# Antibody Fv design against a type I restriction-modification methyltransferase subunit

Target, the methyltransferase subunit or possibly one domain of it: MAETNTSNVGFEKQIWDAACVLRGNLDASEYKSVVLGLIFLKYISDRFEVKYQELVDEGDGFEEDKDEYTAENIFFVPENARWSVIAAAAHTSEIGTVIDDAMRAIEQENKRLKDILPKNFARQELDKRRLGDVVDLFTNIQR

Starting Fv: VH: EVQLVESGGGLVQPGGSLRLSCAASGFIFLQYQMSWVRQAPGKGPEWVANIYPDGKNKHYVDSVKGRFTISRDNAKNSLYLQMNSLRAEDTAVYYCARFNSNSKYFDYWGQGTLVTVSS VL: DIQMTQSPSSLSASVGDRVTVTCRASEFIRGSLNWYQQKPGKAPKVLIYATDNLQSGVPSRFSGSGSGTDFTLTISSLQPEDFATYYCQQSNSKTWTFGQGTKLEIK

Here is the predicted structure of the unmutated complex.
């Protein structure tokens, strides 16, 4: 049996698992926004990190030059928005603020994303422990 | 209010070792690159070392490579500089500095800790 | 490493004077050129970042200009609190260097 859906099953499972973590905390429209926002953030981060590592390996010091990413239609991820920073904050009381700061920083550096990314991860009704569990879930995703 | 407080300076003989600390408060420490910048008496500042938020990407001025190690503990909001094989030319006030990576400048500095390397 | 050379090394001026300090880089700078003020016994404080951007809380009499290898800090009307040492600093992606300083003294 050819399982052409193996990568899709993994991606859909990740969405399902994240939704399940949040369902008891938020209504459907709210946890959808949280899950989709984090999926997009992780996607941006993974694409950025591939190019970042290529530039580091070239050794010319251009890994922090936004133009190197824009030339290939890769969104530039500012330092405070990188997934390693978000993952380090996953089980701190500041995780919501760290994610909101990341979203703002990405929009500031990438005008095409202005006002697209959700920035309400710090709100009180969002359980920060569950949010951290979702961040852990996405941290363990293979590209 | 951003605050950076250095400690651990002192008098040490050439070849000795010293560990500097910097306690940070008033901002989310794990979001920022941090540096040590030193200033010898009567001289301008010299950047010494920088560390990225993840604690793994580190850079040093050539004169300290192999002798100094920058590190951070994000859970304790603390920056460190381990200084080994100290030399007379390492004598300086050592500043903890926060790096604004968006515009690439040092936006906050501590008051410094004095390291004197003398026989 | 990019060497930063400031001139003059020292300067005497009176309150109200217009003062200009220059900074030359040994290589073309694409990145940020920053200006810091330092008073005796104190840490440096940023005045200007990225050539011509005034840091919040810094008086508008301070301004920066320049490009490539030649950069200038200007104080349009010198005040008593401006007597200090001024440093330029470049922040290329891997190495960051300061000028040797310009000491501004009261005449």
């Amino acid at each position: 049996m050819a399982e052409t859906n193996t990568s899709n099953v993994g991606f859909e499972k990740q969405i399902w698992d994240a939704a399940c973590v949040l369902r008891g905390n938020l209504d459907a429209s709210e946890y959808k926004s949280v899950v989709l926002g984090l999926i997009f953030l992780k996607y941006i981060s993974d694409r950025f990190e591939v190019k970042y590592q290529e530039l580091v390996d070239e050794g010319d010091g251009f890994e922090e030059d936004k133009d190197e990413y824009t030339a290939e239609n890769i969104f530039f991820v500012p330092e405070n928005a990188r997934w390693s920073v978000i993952a380090a904050a996953a089980h701190t009381s500041e995780i919501g603020t760290v994610i909101d700061d990341a979203m703002r920083a990405i929009e500031q550096e990438n005008k095409r994303l202005k006002d697209i990314l959700p920035k309400n991860f710090a709100r009180q009704e969002l359980d920060k422990r569950r949010l951290g569990d979702v961040v852990d879930l996405f941290t363990n995703i293979q590209r | 209010e951003v605050q950076l407080v250095e400690s651990g300076g002192g008098l040490v003989q050439p070849g000795g070792s010293l560990r500097l600390s910097c306690a940070a408060s008033g901002f989310i420490f794990l979001q920022y690159q941090m540096s040590w910048v030193r200033q010898a008496p009567g001289k301008g500042p010299e950047w010494v070392a920088n560390i990225y938020p993840d604690g793994k990407n580190k850079h040093y001025v050539d004169s300290v490579k192999g002798r100094f190690t920058i590190s951070r503990d994000n859970a304790k909001n603390s920056l460190y500089l381990q200084m080994n094989s100290l030399r007379a030319e390492d004598t300086a006030v050592y500043y903890c500095a926060r790096f604004n990576s968006n515009s690439k400048y040092f936006d906050y500095w501590g008051q410094g800790t004095l390291v004197t390397v003398s026989s | 490493d990019i060497q930063m050379t400031q001139s003059p090394s020292s300067l005497s001026a009176s309150v109200g004077d217009r003062v200009t300090v220059t900074c030359r880089a040994s290589e073309f700078i694409r990145g940020s050129l920053n200006w810091y003020q330092q008073k005796p016994g104190k840490a440096p404080k940023v005045l200007i970042y990225a050539t011509d951007n005034l840091q919040s809380g810094v008086p508008s009499r301070f301004s920066g200009s320049g490009s490539g290898t030649d950069f200038t800090l200007t104080i349009s009307s010198l005040q008593p609190e401006d007597f200090a040492t001024y440093y330029c600093q470049q922040s290329n992606s891997k190495t960051w260097t300061f000028g040797q300083g310009t000491k501004l003294e009261i005449k």

The site spans helices and loops and is rich in acidic residues. Binder residues carry H: (heavy) or L: (light), and target residues have no prefix. Numbering is sequential along each chain, not by an antibody scheme. All structures, and every gain, loss or tie in binding, are computed estimates rather than measurements.

At the start, CDR-H1 lies against the helical surface around Ala89 and Val98, CDR-H2 and CDR-H3 meet at Glu79, and the light chain reaches the loop bearing Gly61 and Asp65. Each mutant is built from and compared with the incumbent, the best design so far.

## H:L30A + H:Y52G

Per the model, binding after H:L30A + H:Y52G moves downward. H:Leu30 in CDR-H1 rests on Ala89, while H:Tyr52 in CDR-H2 lies against Glu64 and Glu79 and hydrogen-bonds to Glu64. The mutant has no reliable pose. Both replacements strip away side-chain surface, so either could be responsible.

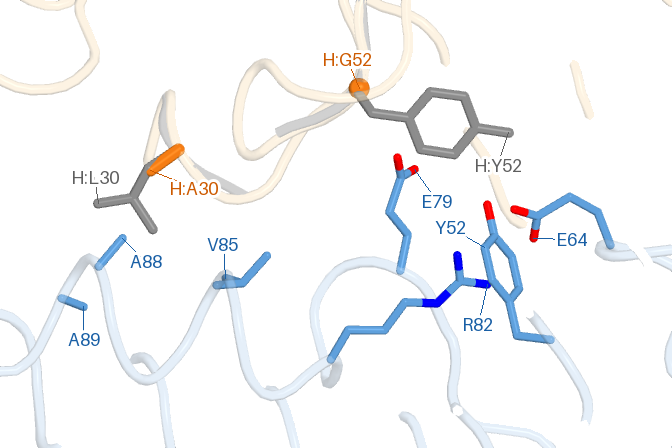
H:L30A and H:Y52G on the earlier pose near Glu64, Glu79 and Ala89, with old side chains gray, new ones orange and target residues blue. The close-ups each come from a single predicted structure, whose polar contacts are dashed; only those that persist from model to model count as bonds in the text.

## H:N57R

For predicted binding, H:N57R is harmful. H:Asn57 in CDR-H2 hydrogen-bonds to the target's Tyr52, and with arginine the model cannot place the binder confidently. Even on an acidic target, a long cation may fit poorly where a short amide reaches its partner.

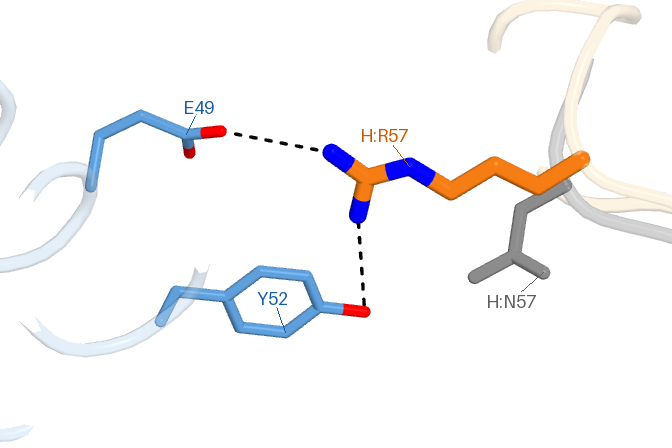
H:N57R with the target's Glu49 and Tyr52.

## L:S93N

In CDR-L3, L:S93N strengthens modelled binding. Serine makes no lasting contact, whereas the larger asparagine reaches Gly61, which plausibly explains the gain. This mutant becomes the incumbent.

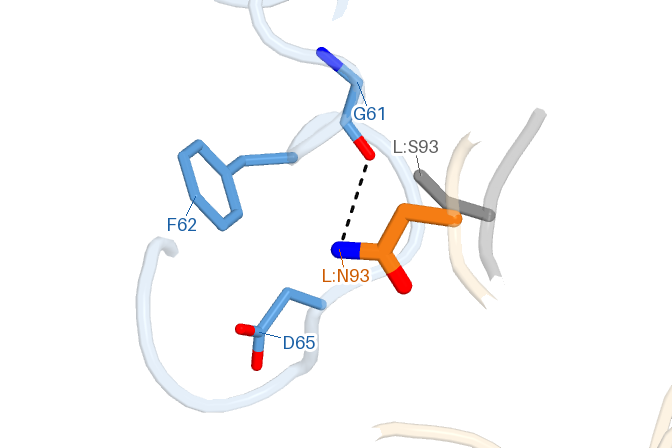
L:S93N with Gly61, Phe62 and Asp65.

## H:P53A + H:D54V

The binder bearing H:P53A + H:D54V is predicted to outperform the incumbent by far. In CDR-H2, H:Pro53 sits against Glu79 and Val85. Alanine stays against Glu79 and adds a backbone hydrogen bond to it, consistent with gaining the amide hydrogen that proline lacks. H:Asp54 only grazes Ser84, whereas valine settles onto Ser84 and Val85, bringing a nonpolar group to a partly hydrophobic patch. Their shares cannot be separated, and both replacements carry forward.

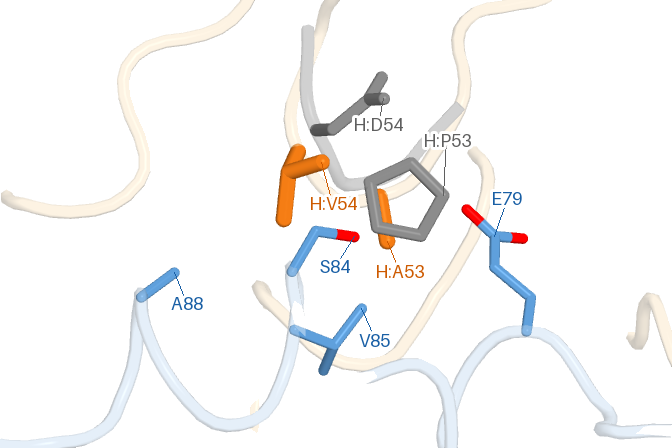
H:P53A and H:D54V with Glu79, Ser84, Val85 and Ala88.

## H:L30R + H:V54G + L:N93D

Modelled binding after H:L30R + H:V54G + L:N93D falls steeply, and no dependable pose emerges. Arginine puts a charge where leucine meets Ala89, and glycine removes the side chain covering Ser84 and Val85. L:Asn93, now just brushing Asp60, Gly61 and Phe62, turns negative beside an acidic loop. Any of these could contribute.

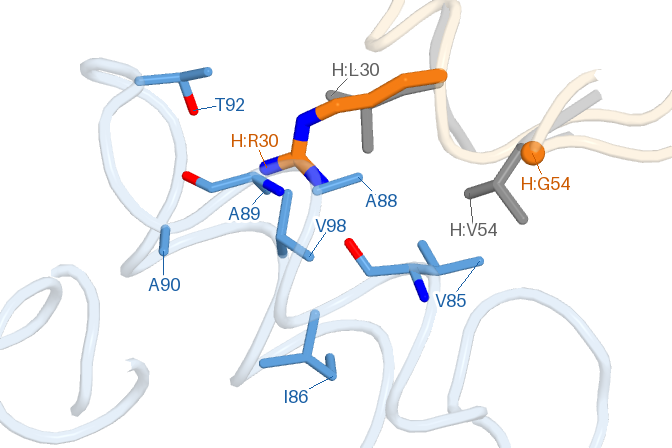
H:L30R and H:V54G on the earlier pose near Val85, Ala88 and Ala89.

## H:N57L + H:N102D

For computed binding, H:N57L + H:N102D is very harmful. Leucine still touches the target's Tyr52 but cannot hydrogen-bond to it. In CDR-H3, H:Asn102 skims residues including Asn80 and Glu109, and aspartate there puts like charges close together at Glu109. The lost bond and the repulsion probably outweigh the contacts that L:Asn93 and L:Lys94 gain with Gly61.

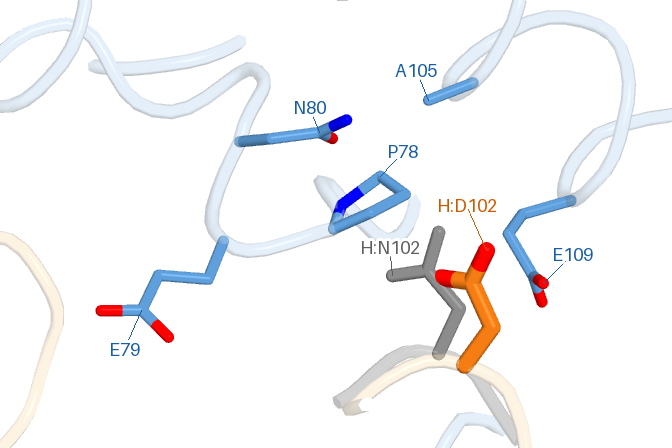
H:N102D with Pro78, Glu79, Asn80 and Glu109.

## H:I28V + H:L30F + H:V54I

Across CDR-H1 and CDR-H2, H:I28V + H:L30F + H:V54I greatly weakens predicted binding. Valine shortens the isoleucine lying on Glu94, Thr97 and Val98, phenylalanine enlarges the residue on Ala89, and isoleucine extends the one on Ser84 and Val85. The pose becomes uncertain. All three stay hydrophobic, which suggests that shape matters along these helices.

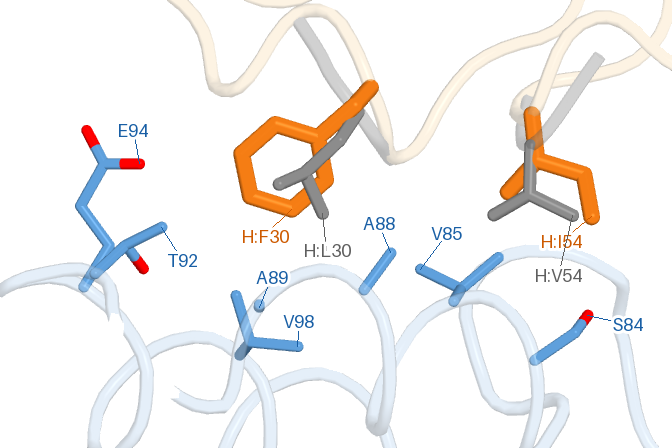
H:L30F and H:V54I with Val85, Ala88, Ala89 and Val98.

## H:S101I + L:N93D

The binder bearing H:S101I + L:N93D is expected to underperform the incumbent. H:Ser101 in CDR-H3 now only grazes Glu79, L:Asn93 is similarly marginal on its loop, and neither replacement holds a contact. Such small changes explain little, though aspartate may be unwelcome near Asp60.

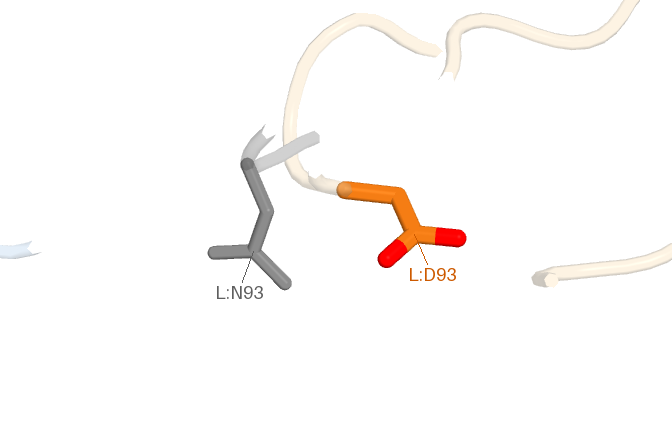
L:N93D, with the previous binder laid onto the new pose and no target residue near enough to draw.

## H:V54I + H:K104R + L:R30K

Per the model, binding after H:V54I + H:K104R + L:R30K moves neither up nor down appreciably, so the incumbent stays. Isoleucine covers Ser84 and Val85 as valine does, which points suspicion for the earlier H:I28V + H:L30F + H:V54I loss toward CDR-H1. In CDR-H3, arginine gives up the hydrogen bond from H:Lys104 to the Glu64 backbone. In CDR-L1, L:Arg30 forms salt bridges with Asp65 and Glu68, and lysine pairs with Asp65 and Asp67 instead, preserving the charge match.

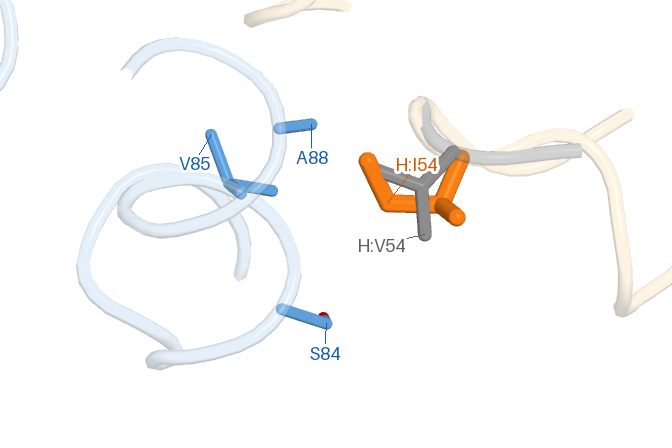
H:V54I with Ser84, Val85 and Ala88.

## H:Q31K + H:V54D + L:N93Y

For predicted binding, H:Q31K + H:V54D + L:N93Y is severely harmful, leaving no trustworthy pose. Lysine displaces the CDR-H1 glutamine that lies against Asn80 and hydrogen-bonds to Asp101. Aspartate returns a charge to the Val85 patch, and tyrosine adds bulk beside Gly61. The cause cannot be narrowed to one replacement.

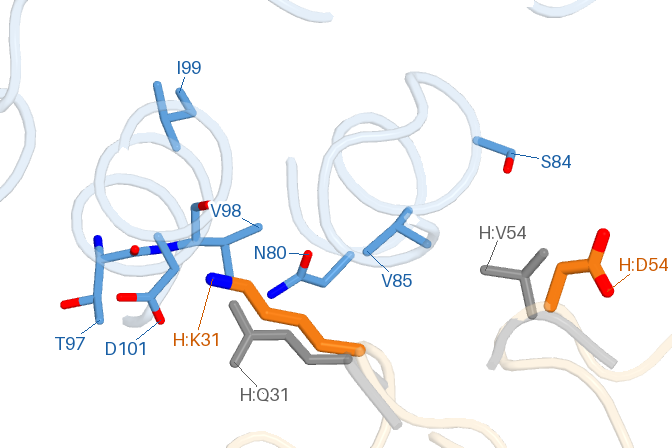
H:Q31K and H:V54D on the earlier pose near Asn80, Val85 and Asp101.

## L:R30L

In CDR-L1, L:R30L sharply weakens modelled binding. The salt bridges to Asp65 and Glu68 disappear, and leucine finds no stable contact in return. H:Lys104 also loses its bond to the Glu64 backbone. The positive charge appears to anchor this acidic stretch.

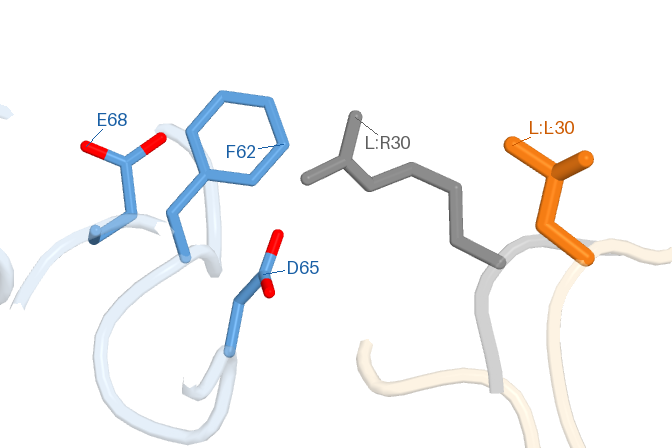
L:R30L with Phe62, Asp65 and Glu68.

## L:R30V

The binder bearing L:R30V is predicted to fall far short of the incumbent. Valine likewise forfeits both salt bridges and stays clear of the target, and a new hydrogen bond from L:Asn93 to the Gly61 backbone does not compensate. Two nonpolar residues losing where lysine appears tolerated suggests that charge is the requirement.

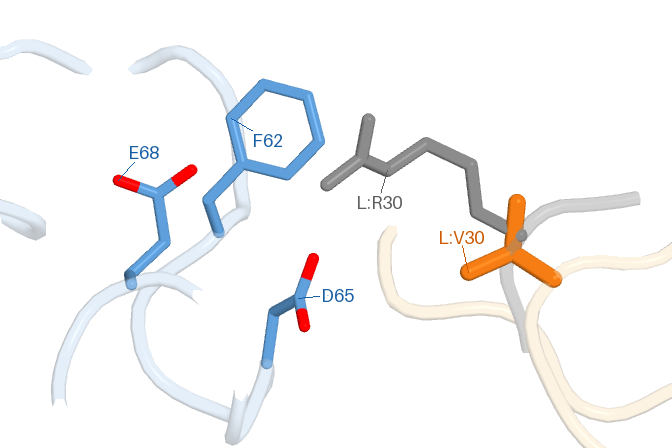
L:R30V with Phe62, Asp65 and Glu68.

## H:S101F

Computed binding after H:S101F stays about level, and the incumbent is kept. Where serine hardly reaches Glu79, phenylalanine lies against Glu64, Phe76, Pro78 and Glu79. The extra contact brings no clear gain, perhaps because covering two carboxylates with a nonpolar ring offsets the packing.

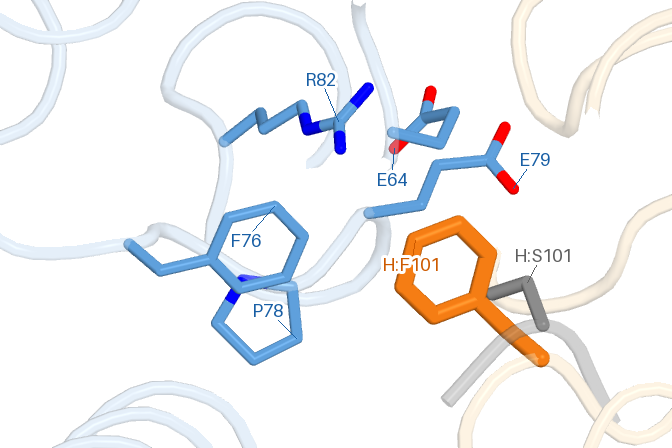
H:S101F with Glu64, Phe76, Pro78 and Glu79.

## H:Q33Y + H:K104Y

For modelled binding, H:Q33Y + H:K104Y is very harmful. H:Gln33 in CDR-H1 hydrogen-bonds to Glu79, and H:Lys104 to the Glu64 backbone. With two tyrosines the binder has no convincing placement. Rigid rings may be unable to reproduce those bonds, and a positive charge is also lost.

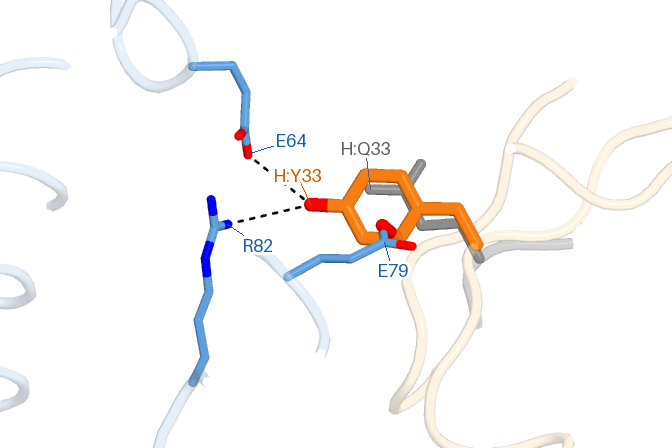
H:Q33Y with Glu64, Glu79 and Arg82.

## H:Y52Q + H:S103D + L:T51I

Spanning CDR-H2, CDR-H3 and CDR-L2, H:Y52Q + H:S103D + L:T51I strengthens predicted binding. H:Gln52 trades the tyrosine's contacts with Glu64 and Glu79 for a hydrogen bond to the target's Tyr52. H:Gln33 now bonds to Glu64, and H:Asn57 and H:His59 to Glu63. The other two positions make no steady contact before or after. The slimmer glutamine may let this polar network form, but no mutant isolates it. All three replacements carry forward.

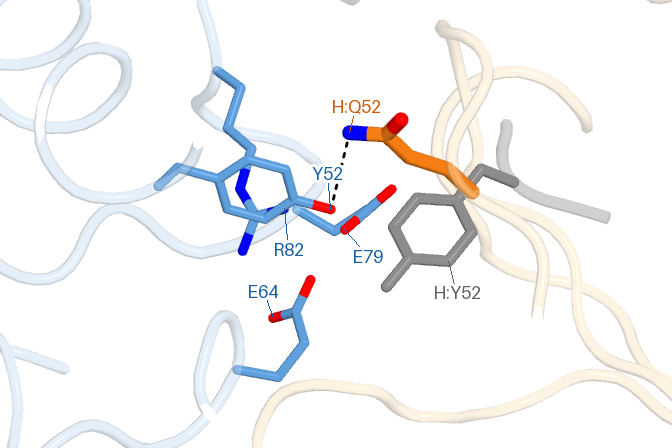
H:Y52Q with the target's Tyr52, Glu64, Glu79 and Arg82.

## The best design

The overall best carries H:Y52Q + H:P53A + H:D54V + H:S103D + L:T51I + L:S93N. It is predicted to bind far better than the starting Fv, with a confidently modelled interface.

Final Fv: VH: EVQLVESGGGLVQPGGSLRLSCAASGFIFLQYQMSWVRQAPGKGPEWVANIQAVGKNKHYVDSVKGRFTISRDNAKNSLYLQMNSLRAEDTAVYYCARFNSNDKYFDYWGQGTLVTVSS VL: DIQMTQSPSSLSASVGDRVTVTCRASEFIRGSLNWYQQKPGKAPKVLIYAIDNLQSGVPSRFSGSGSGTDFTLTISSLQPEDFATYYCQQSNNKTWTFGQGTKLEIK

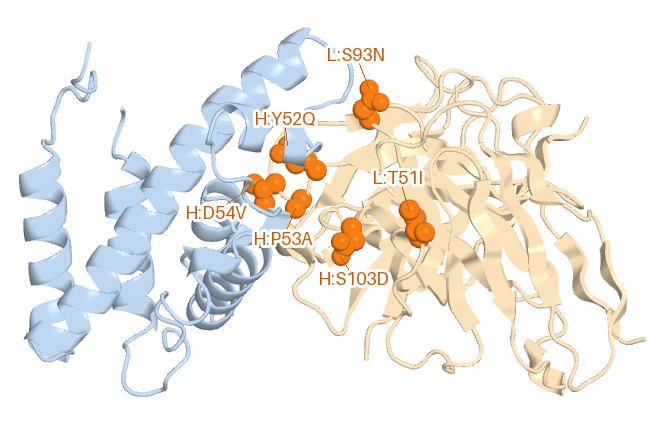
The final complex, with the target pale blue, the binder pale orange and side chains that differ from the start as orange spheres.

## What this target wants

On the acidic stretch, the predictions most clearly favor a cation at L:30, arginine or apparently lysine, facing Asp65 and its neighbours. Nearby, L:Asn93 and L:Lys94 hydrogen-bond to the backbone of Asp60 and Gly59.

At the centre, they favor hydrogen-bonding groups: H:Gln33 to Glu64 and Glu79, the H:Ala53 backbone to Glu79, and H:Lys104 to the Glu64 backbone. H:Gln52 and H:Asn57 engage the target's Tyr52, and H:Asn57 and H:His59 engage Glu63.

On the helices, they favor fitted aliphatic side chains: valine or isoleucine at H:54 over Val85, H:Leu30 on Ala89 and H:Ile28 on Val98, with H:Gln31 bonding to Asp101 alongside.

The predictions argue against nonpolar residues at L:30 and arginine at H:57. Less certainly, since these come only in combinations, they disfavor acids at H:54, H:102 and L:93, leucine at H:57, tyrosines at H:33 and H:104, and resizing H:Leu30. Added contact alone, as with phenylalanine at H:101, brings no predicted benefit.